Variants of a minibinder against a glucose-specific enzyme IIA component

The target was the glucose-specific phosphotransferase enzyme IIA component from Actinomycetota, a phosphoryl carrier in bacterial sugar uptake. Its site combined a hydrophobic surface with histidines and several charged residues.

Target sequence: MSNTSVLAPVAGRAVPLSDVPDPVFSAGMVGYGAAVDPPREVIDAVAPVAGKVLKLMPHAYVIMTPDNVGVLVHLGLDTVALDGEGFTTHVSQGDDVAAGQKVITYDVPAIEAKGLNPIVPVVVMDQRDAEAITPAEAVLEGAVIAHGDGLFIAAT

Starting 63-residue binder: MKIYKFKSLKELGKFNKALYIFALYHDDMNNDDDEGGEPFEVDFKGIRYKMFKKKGIIYVIKL

Computed backbone of the complex, before any changes:
């Protein structure tokens, strides 16, 4: 039995996953975790855990830990539609990354100008048990968090 | 059984956003594009799907 500490991949206001305005995330349909509502400026999104970059798209990434915990970071809602506009990648799929390592530069104002919500859900993929996730106090309080701060702990 | 084909994750997301997210996670990084990706199954809202990628095309089989 182990706990995985999942760091905030972006700075901003920590948000309970249930408050994400997209039921695919908010209802735990694909996994559980938390979210961050980022400041409206160009920011860096970092790796929330150490591991291998299992999947890399301009707007989303999955890091797989050595313990086979897959953590998805999705930059904005519906941003797959932008075909990479507003995002710059700094790593390659298959790379090993340290927690806190820069992965994608996220142009939040550009996303918001397209009418899309820039909120960043962070979920442990295929987690079927919401009680396996212990959100940080900042998530419960809706407080400001820096990238690299603890966002939630996942029991795995 | 119905077979759907999508040119991209974007098009898959228009069809079913949850399947798009599952495809992000289950996409095998070691897949040979000519051989295609390793198939996986998901159960979403009581409906079983089998999914894989081959030569850039995403296949979704509704079981």

The starting binder met the site mainly through its second helix. All structures and binding effects were model predictions, and experiments might show otherwise.

(1) L24F+F44L changed binder Leu24, which rested on target Lys55 from the second helix, and Phe44, a strand residue against target Met29. Predicted engagement of the target intensified, and this variant became the running best. Phe24 reached target Lys55, Leu56, Met57, Ala60, Tyr61, Val62 and Leu72, while Leu44 only grazed Met29. The ring probably filled a largely hydrophobic pocket, although neither edit was tested alone.

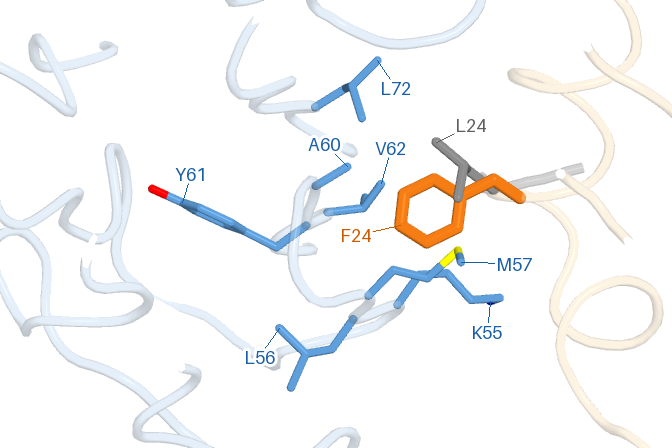
L24F, with the old side chain in gray, the new one in orange and target residues, including Met57, Ala60 and Leu72, in blue. Only one of the repeated predictions is pictured each time, with dashes for its possible hydrogen bonds; a bond that most other predictions lack is treated as absent in the text.

(2) F24L+H26Q replaced the binder's pocket phenylalanine and nearby His26, which brushed target Lys55. Once these edits were made, the modelled interaction was undermined, and neither was kept. Leu24 retained only target Lys55, and Gln26 had no stable partner. Together with variant 1, this suggested that leucine reached too little of the pocket.

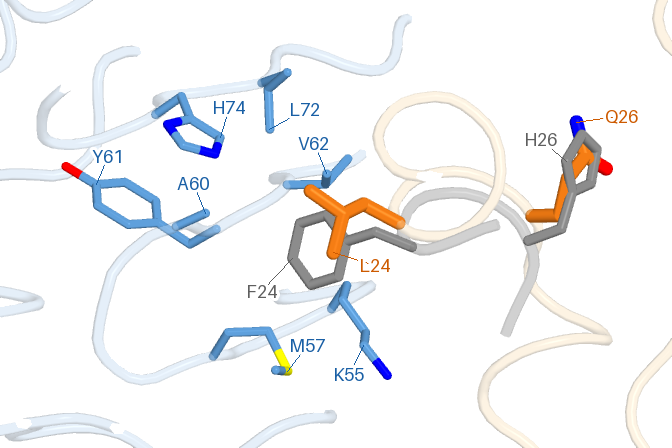
F24L+H26Q with target residues including Lys55, Met57 and Val62.

(3) G13A added a methyl group at binder Gly13, a first-helix residue without stable target contact. Predicted affinity increased relative to the running best, and the edit was carried forward. Ala13 only skimmed target Val80, and binder Asn30 gained contact with target Lys55. These small changes explained little; alanine may instead have stabilized the helix, being less flexible than glycine.

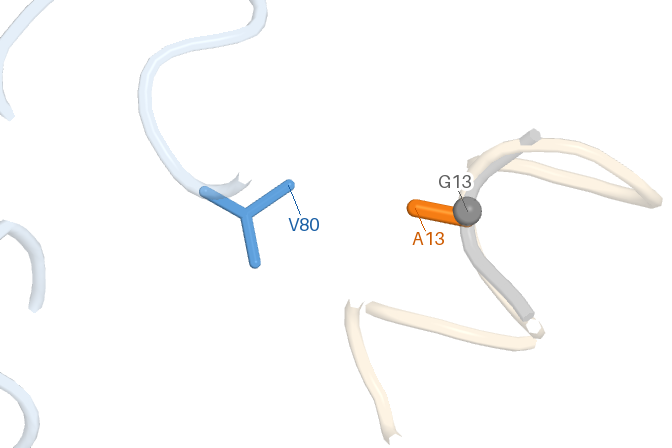
G13A with target Val80.

(4) F22Q+H26N+D27L altered binder Phe22, which lay against target Val30, Met125 and Asp126 from the second helix, along with His26 and loop residue Asp27, both marginally touching target Lys55. With these edits in place, the binder plausibly bound better in the model and became the running best. Gln22 hydrogen-bonded to Asp126, Asn26 and Leu27 remained peripheral, and binder Ile21 regained a contact with target Phe25 lost in variant 1. The gain could not be assigned to any one edit.

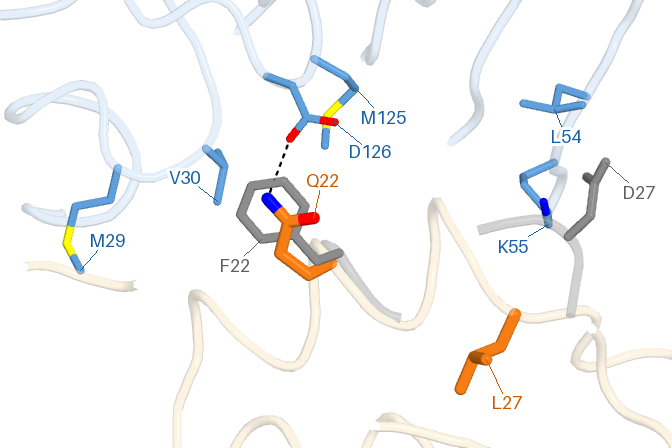
F22Q and D27L with target Val30, Lys55, Met125 and Asp126.

(5) Q22N shortened binder Gln22, the hydrogen-bond partner of target Asp126. Computed engagement persisted essentially unchanged, and the edit was not adopted. Asn22 lost the bond and only brushed target Val30 and Asp126, implying that this bond contributed little.

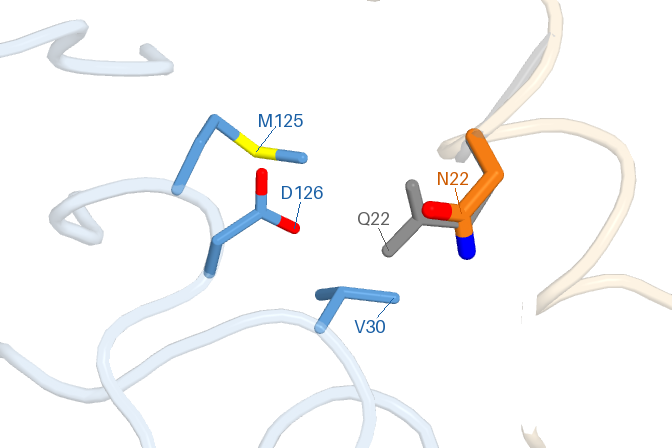
Q22N with target Val30, Met125 and Asp126.

(6) K10I+F24T replaced the binder's pocket residue Phe24 and first-helix Lys10, which touched target Ala81 and formed a salt bridge with Asp83. With both made, the predicted interaction was weakened, and the running best stood. Ile10 contacted target Val80, Ala81 and Asp83 without the charge pair, while Thr24 scarcely reached Lys55 and Met57. Either the vacated pocket or the missing salt bridge could have been responsible.

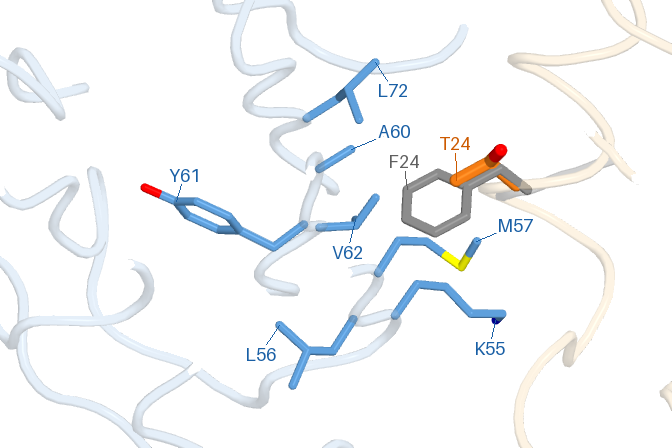
F24T with target residues including Lys55, Met57 and Leu72.

(7) K10T+D28K changed binder Lys10, the partner of target Asp83, and loop residue Asp28, which grazed target Lys55 and Gln93. Expected affinity decreased relative to the running best, and the pair was dropped. Thr10 hydrogen-bonded to the target Val80 backbone, Lys28 stayed marginal, and binder Asn30 lost its hydrogen bond to Gln93. Loss of the salt bridge was a likely cost, though a positive charge near Lys55 may also have hurt.

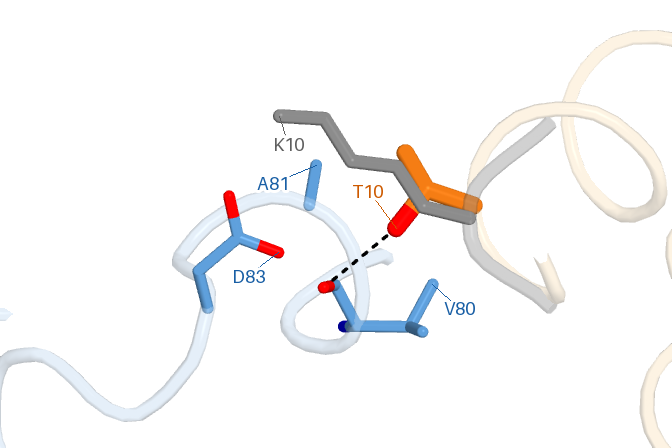
K10T with target Val80, Ala81 and Asp83.

(8) L9Y+F24D+D28Y altered binder Leu9, which met target Met57 from the first helix, together with pocket residue Phe24 and peripheral Asp28. With these in place, the binder was predicted to bind far worse, and the variant was discarded. It could not be placed reliably on the target, so its contacts were unknown. The cost of burying a carboxylate among hydrophobic residues was a plausible cause, but was not isolated.

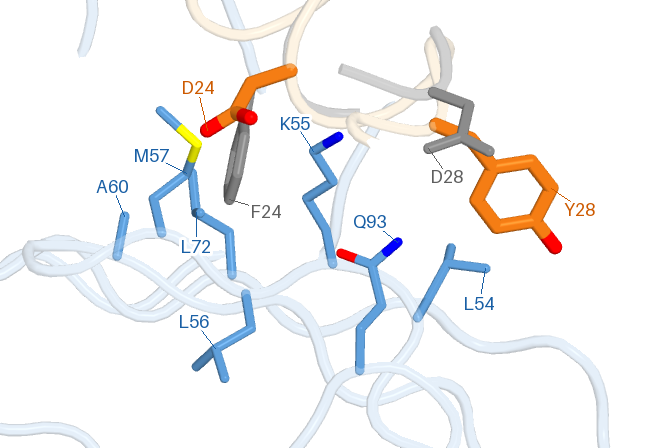
F24D and D28Y with target Lys55, Met57, Leu72 and Gln93.

(9) Q22Y+F24M+N26Y changed binder Gln22, bonded to target Asp126, Phe24 in the pocket, and Asn26 beside target Lys55. Modelled engagement stayed about level, and the running best was retained. Met24 touched only target Met57 and Ala60. Tyr22 lay against target Val30 and Met125 and hydrogen-bonded to Asp126, Arg128 and the Met29 backbone, while Tyr26 also bonded to Asp126. Methionine may have been an adequate substitute, or the tyrosines may have offset a loss.

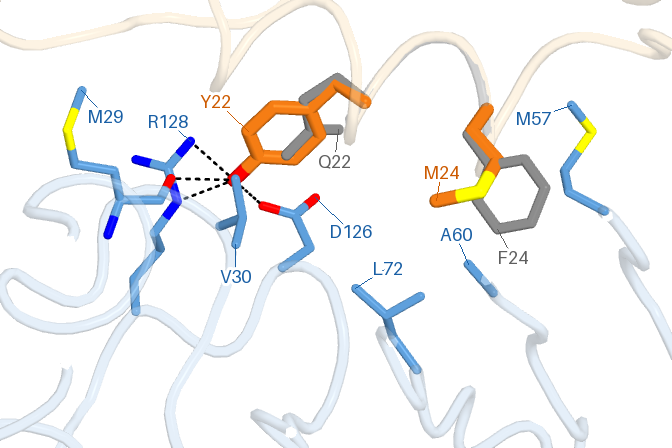
F24M and Q22Y with target Met57, Ala60, Asp126 and Arg128.

(10) F24H+D28A+N30S replaced binder Phe24 in the pocket, peripheral Asp28, and loop residue Asn30, which hydrogen-bonded to target Gln93. Once these edits were made, the computed interaction was severely undermined, and none was kept. His24 contacted target Lys55, Met57 and Ala60, and Ala28 met Leu54 and Lys55. Ser30 had no stable partner, and binder Tyr25 lost its backbone hydrogen bond to Lys55. A polar ring probably suited the pocket poorly, and the lost bonds may have added to the cost.

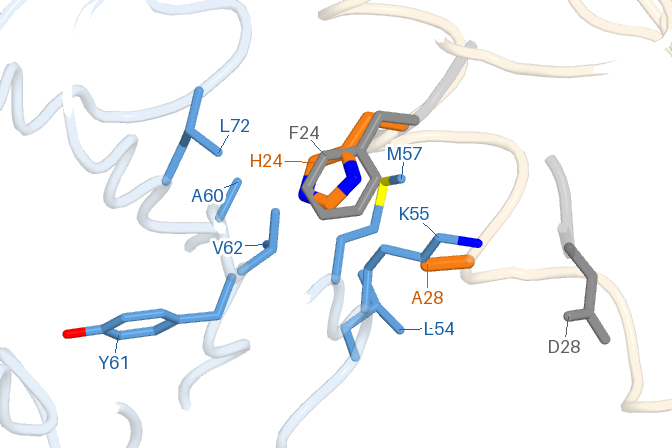
F24H and D28A with target Leu54, Lys55, Met57 and Ala60.

(11) K17N+Q22K changed the binder's second-helix Lys17, salt-bridged to target Asp22 and Asp78, and Gln22, bonded to target Asp126. Predicted affinity roughly matched the running best, which stayed in place. Asn17 hydrogen-bonded to Asp78, while binder Lys22 touched target Val30 and formed a salt bridge with Asp126. The new polar contacts may have balanced those lost.

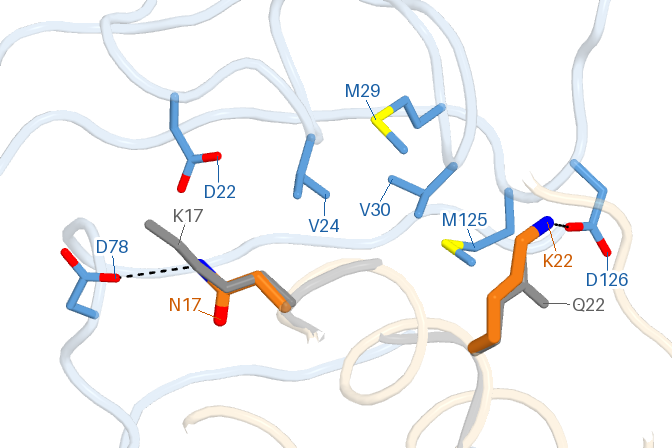
Q22K and K17N with target Asp22, Val30, Asp78 and Asp126.

(12) F24M+K45E altered binder Phe24 in the pocket and loop residue Lys45, which leaned on target Met29. In the model, this binder plausibly bound about as well, and it was not carried forward. Met24 again met target Met57 and Ala60, and Glu45 kept the Met29 contact. With no added tyrosines here, the result suggested that flexible, nonpolar methionine could itself serve in the pocket.

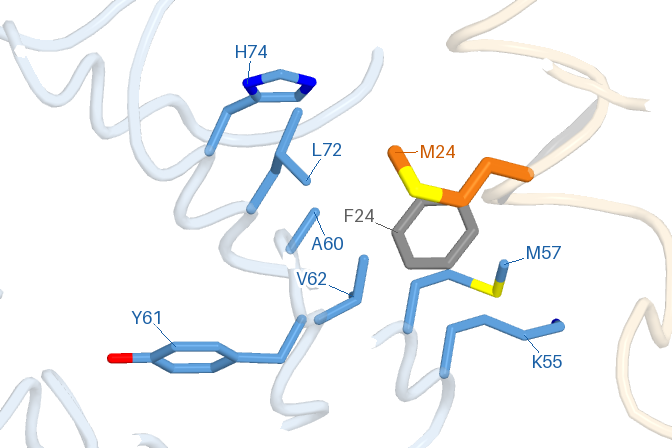
F24M with target residues including Met57, Ala60 and Leu72.

(13) Y20F+I21L+D43G changed binder Tyr20 and Ile21 in the second helix and Asp43 in a strand. Tyr20 had hydrogen-bonded to target His59 and His74, Ile21 had nestled against target Phe25, Val30, Leu72 and Met125, and Asp43 had grazed target Arg128. Predicted engagement waned, and the edits were dropped. Phe20 touched target Met57 and Val80 but bonded to neither histidine, Leu21 kept only Phe25 and Val30, and Gly43 made no stable contact. The missing hydroxyl was a likely contributor.

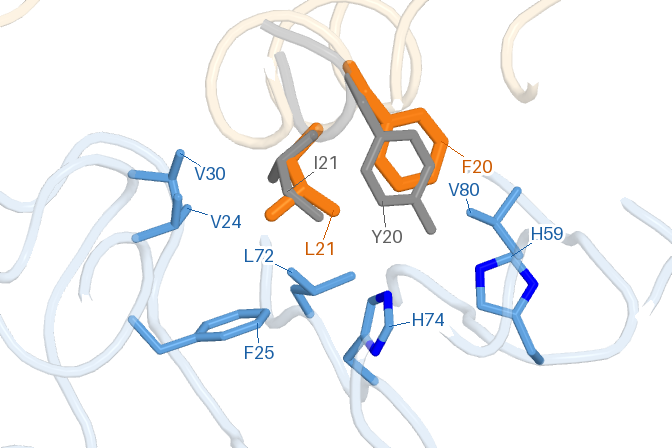
I21L and Y20F with target Phe25, Val30, His59 and His74.

(14) Y20M replaced only binder Tyr20, which bonded to both target histidines and rested against His74 and Val80. Once this edit was made, the modelled interaction was weakened, so tyrosine stayed. Met20 merely brushed Val80, and binder Ile21 lost contact with target Leu72. Tyrosine probably suited this spot by combining a ring for packing with a hydroxyl for the histidines.

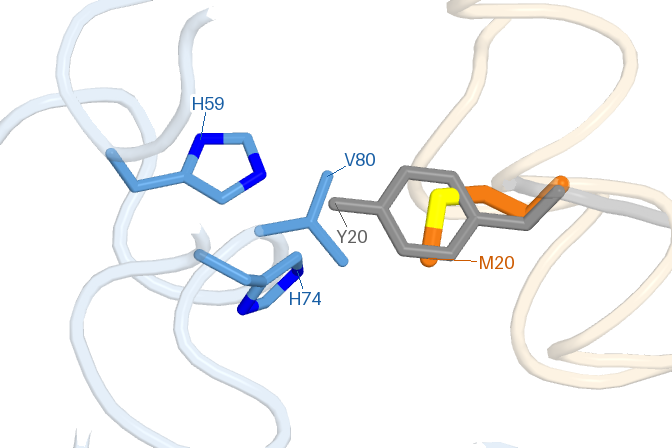
Y20M with target His59, His74 and Val80.

(15) K10N+I21W+Y25W changed the binder's salt-bridging Lys10, its closely packed Ile21, and second-helix Tyr25, which lay against target Leu54, Val62, Met64 and Met125. Computed affinity fell far below that of the running best, and the variant was discarded. No reliable bound arrangement emerged. The tryptophans may have been too bulky for this surface, although the loss of Lys10 confounded that reading.

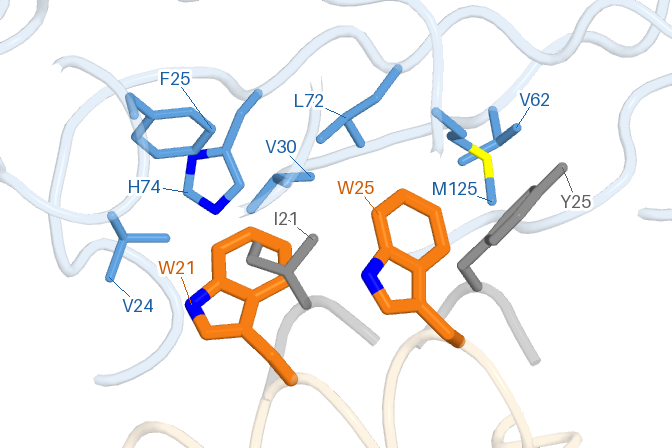
Y25W and I21W with target Phe25, Val62, Leu72 and Met125.

(16) Q22Y+K45N altered binder Gln22, bonded to target Asp126, and Lys45, against target Met29. With these in place, predicted binding was plausibly the same, and the running best stood. Tyr22 repeated its contacts from variant 9, Asn45 scarcely reached Met29, and binder Ile21 lost target Phe25. The added hydrogen bonds may have done little more than replace bonds to water or offset these losses.

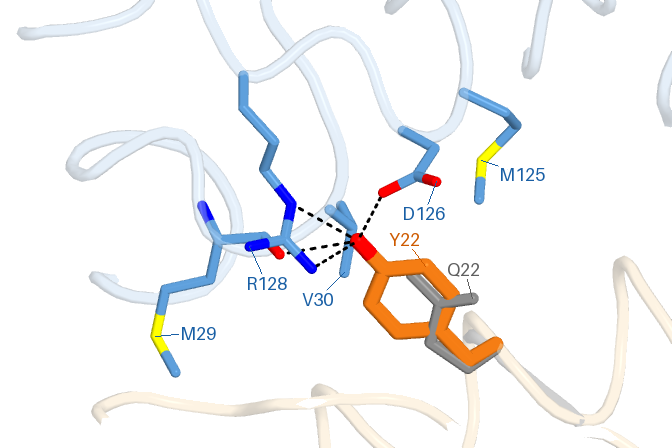
Q22Y with target Met29, Val30, Met125, Asp126 and Arg128.

(17) I21L+K45E changed binder Ile21, seated against target Phe25, Val30, Leu72 and Met125, and Lys45, beside target Met29. Expected affinity approximately matched the running best, and neither edit was adopted. Leu21 kept Phe25 and Val30, and Glu45 still touched Met29. Leucine thus appeared tolerable, which pointed toward Y20F as the main cost in variant 13.

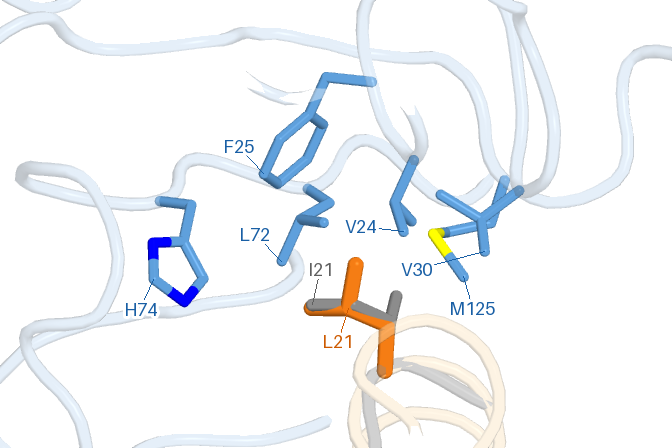
I21L with target Phe25, Val30, Leu72 and Met125.

(18) L9F+D43E enlarged binder Leu9, against target Met57, and Asp43, in faint contact with target Arg128. Predicted engagement persisted largely unchanged, and the running best was retained. Phe9 still met only Met57, and Glu43 had no stable partner, so the extra bulk apparently found no further surface to cover.

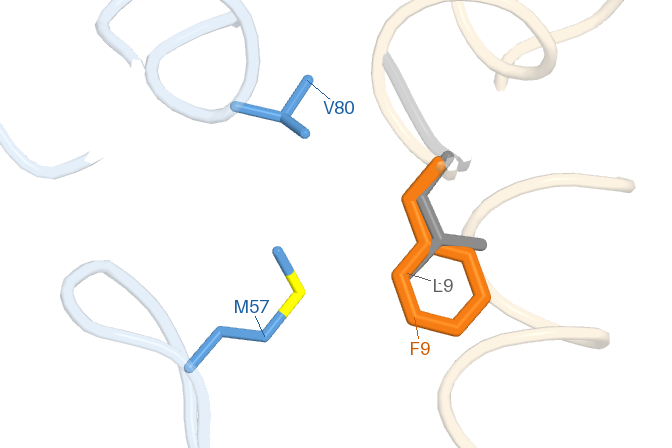
L9F with target Met57 and Val80.

The best design overall was variant 4, carrying G13A+F22Q+L24F+H26N+D27L+F44L. It was predicted to bind far better than the start, with a confidently modelled interface.

Final sequence: MKIYKFKSLKELAKFNKALYIQAFYNLDMNNDDDEGGEPFEVDLKGIRYKMFKKKGIIYVIKL

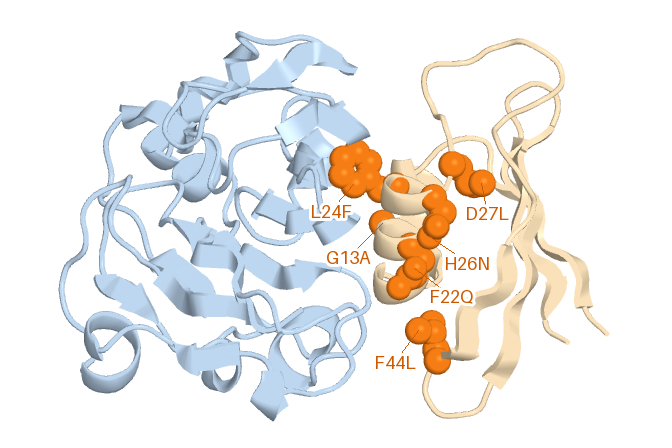
The final complex, with the target in pale blue, the binder in pale orange and side chains that differ from the start as orange spheres.

Overall, the predictions favored an interface carried by the binder's second helix. At binder position 24 they favored a nonpolar side chain reaching target Met57 and Ala60, either phenylalanine or methionine; variants with leucine, threonine, histidine or aspartate fared worse, always alongside other edits. They favored tyrosine at position 20, facing target His59 and His74, and isoleucine or leucine at position 21. Binder Tyr25 covered the hydrophobic surface around target Val62 and Met64, and the one variant with tryptophan at both 21 and 25 argued against added bulk there.

In the binder's first helix, the predictions favored alanine over glycine at position 13 and probably lysine at position 10, opposite target Asp83, although Lys10 was never edited alone. Binder positions 22 and 45 accepted varied side chains, and extra hydrogen bonds from position 22 brought no clear gain in predicted affinity.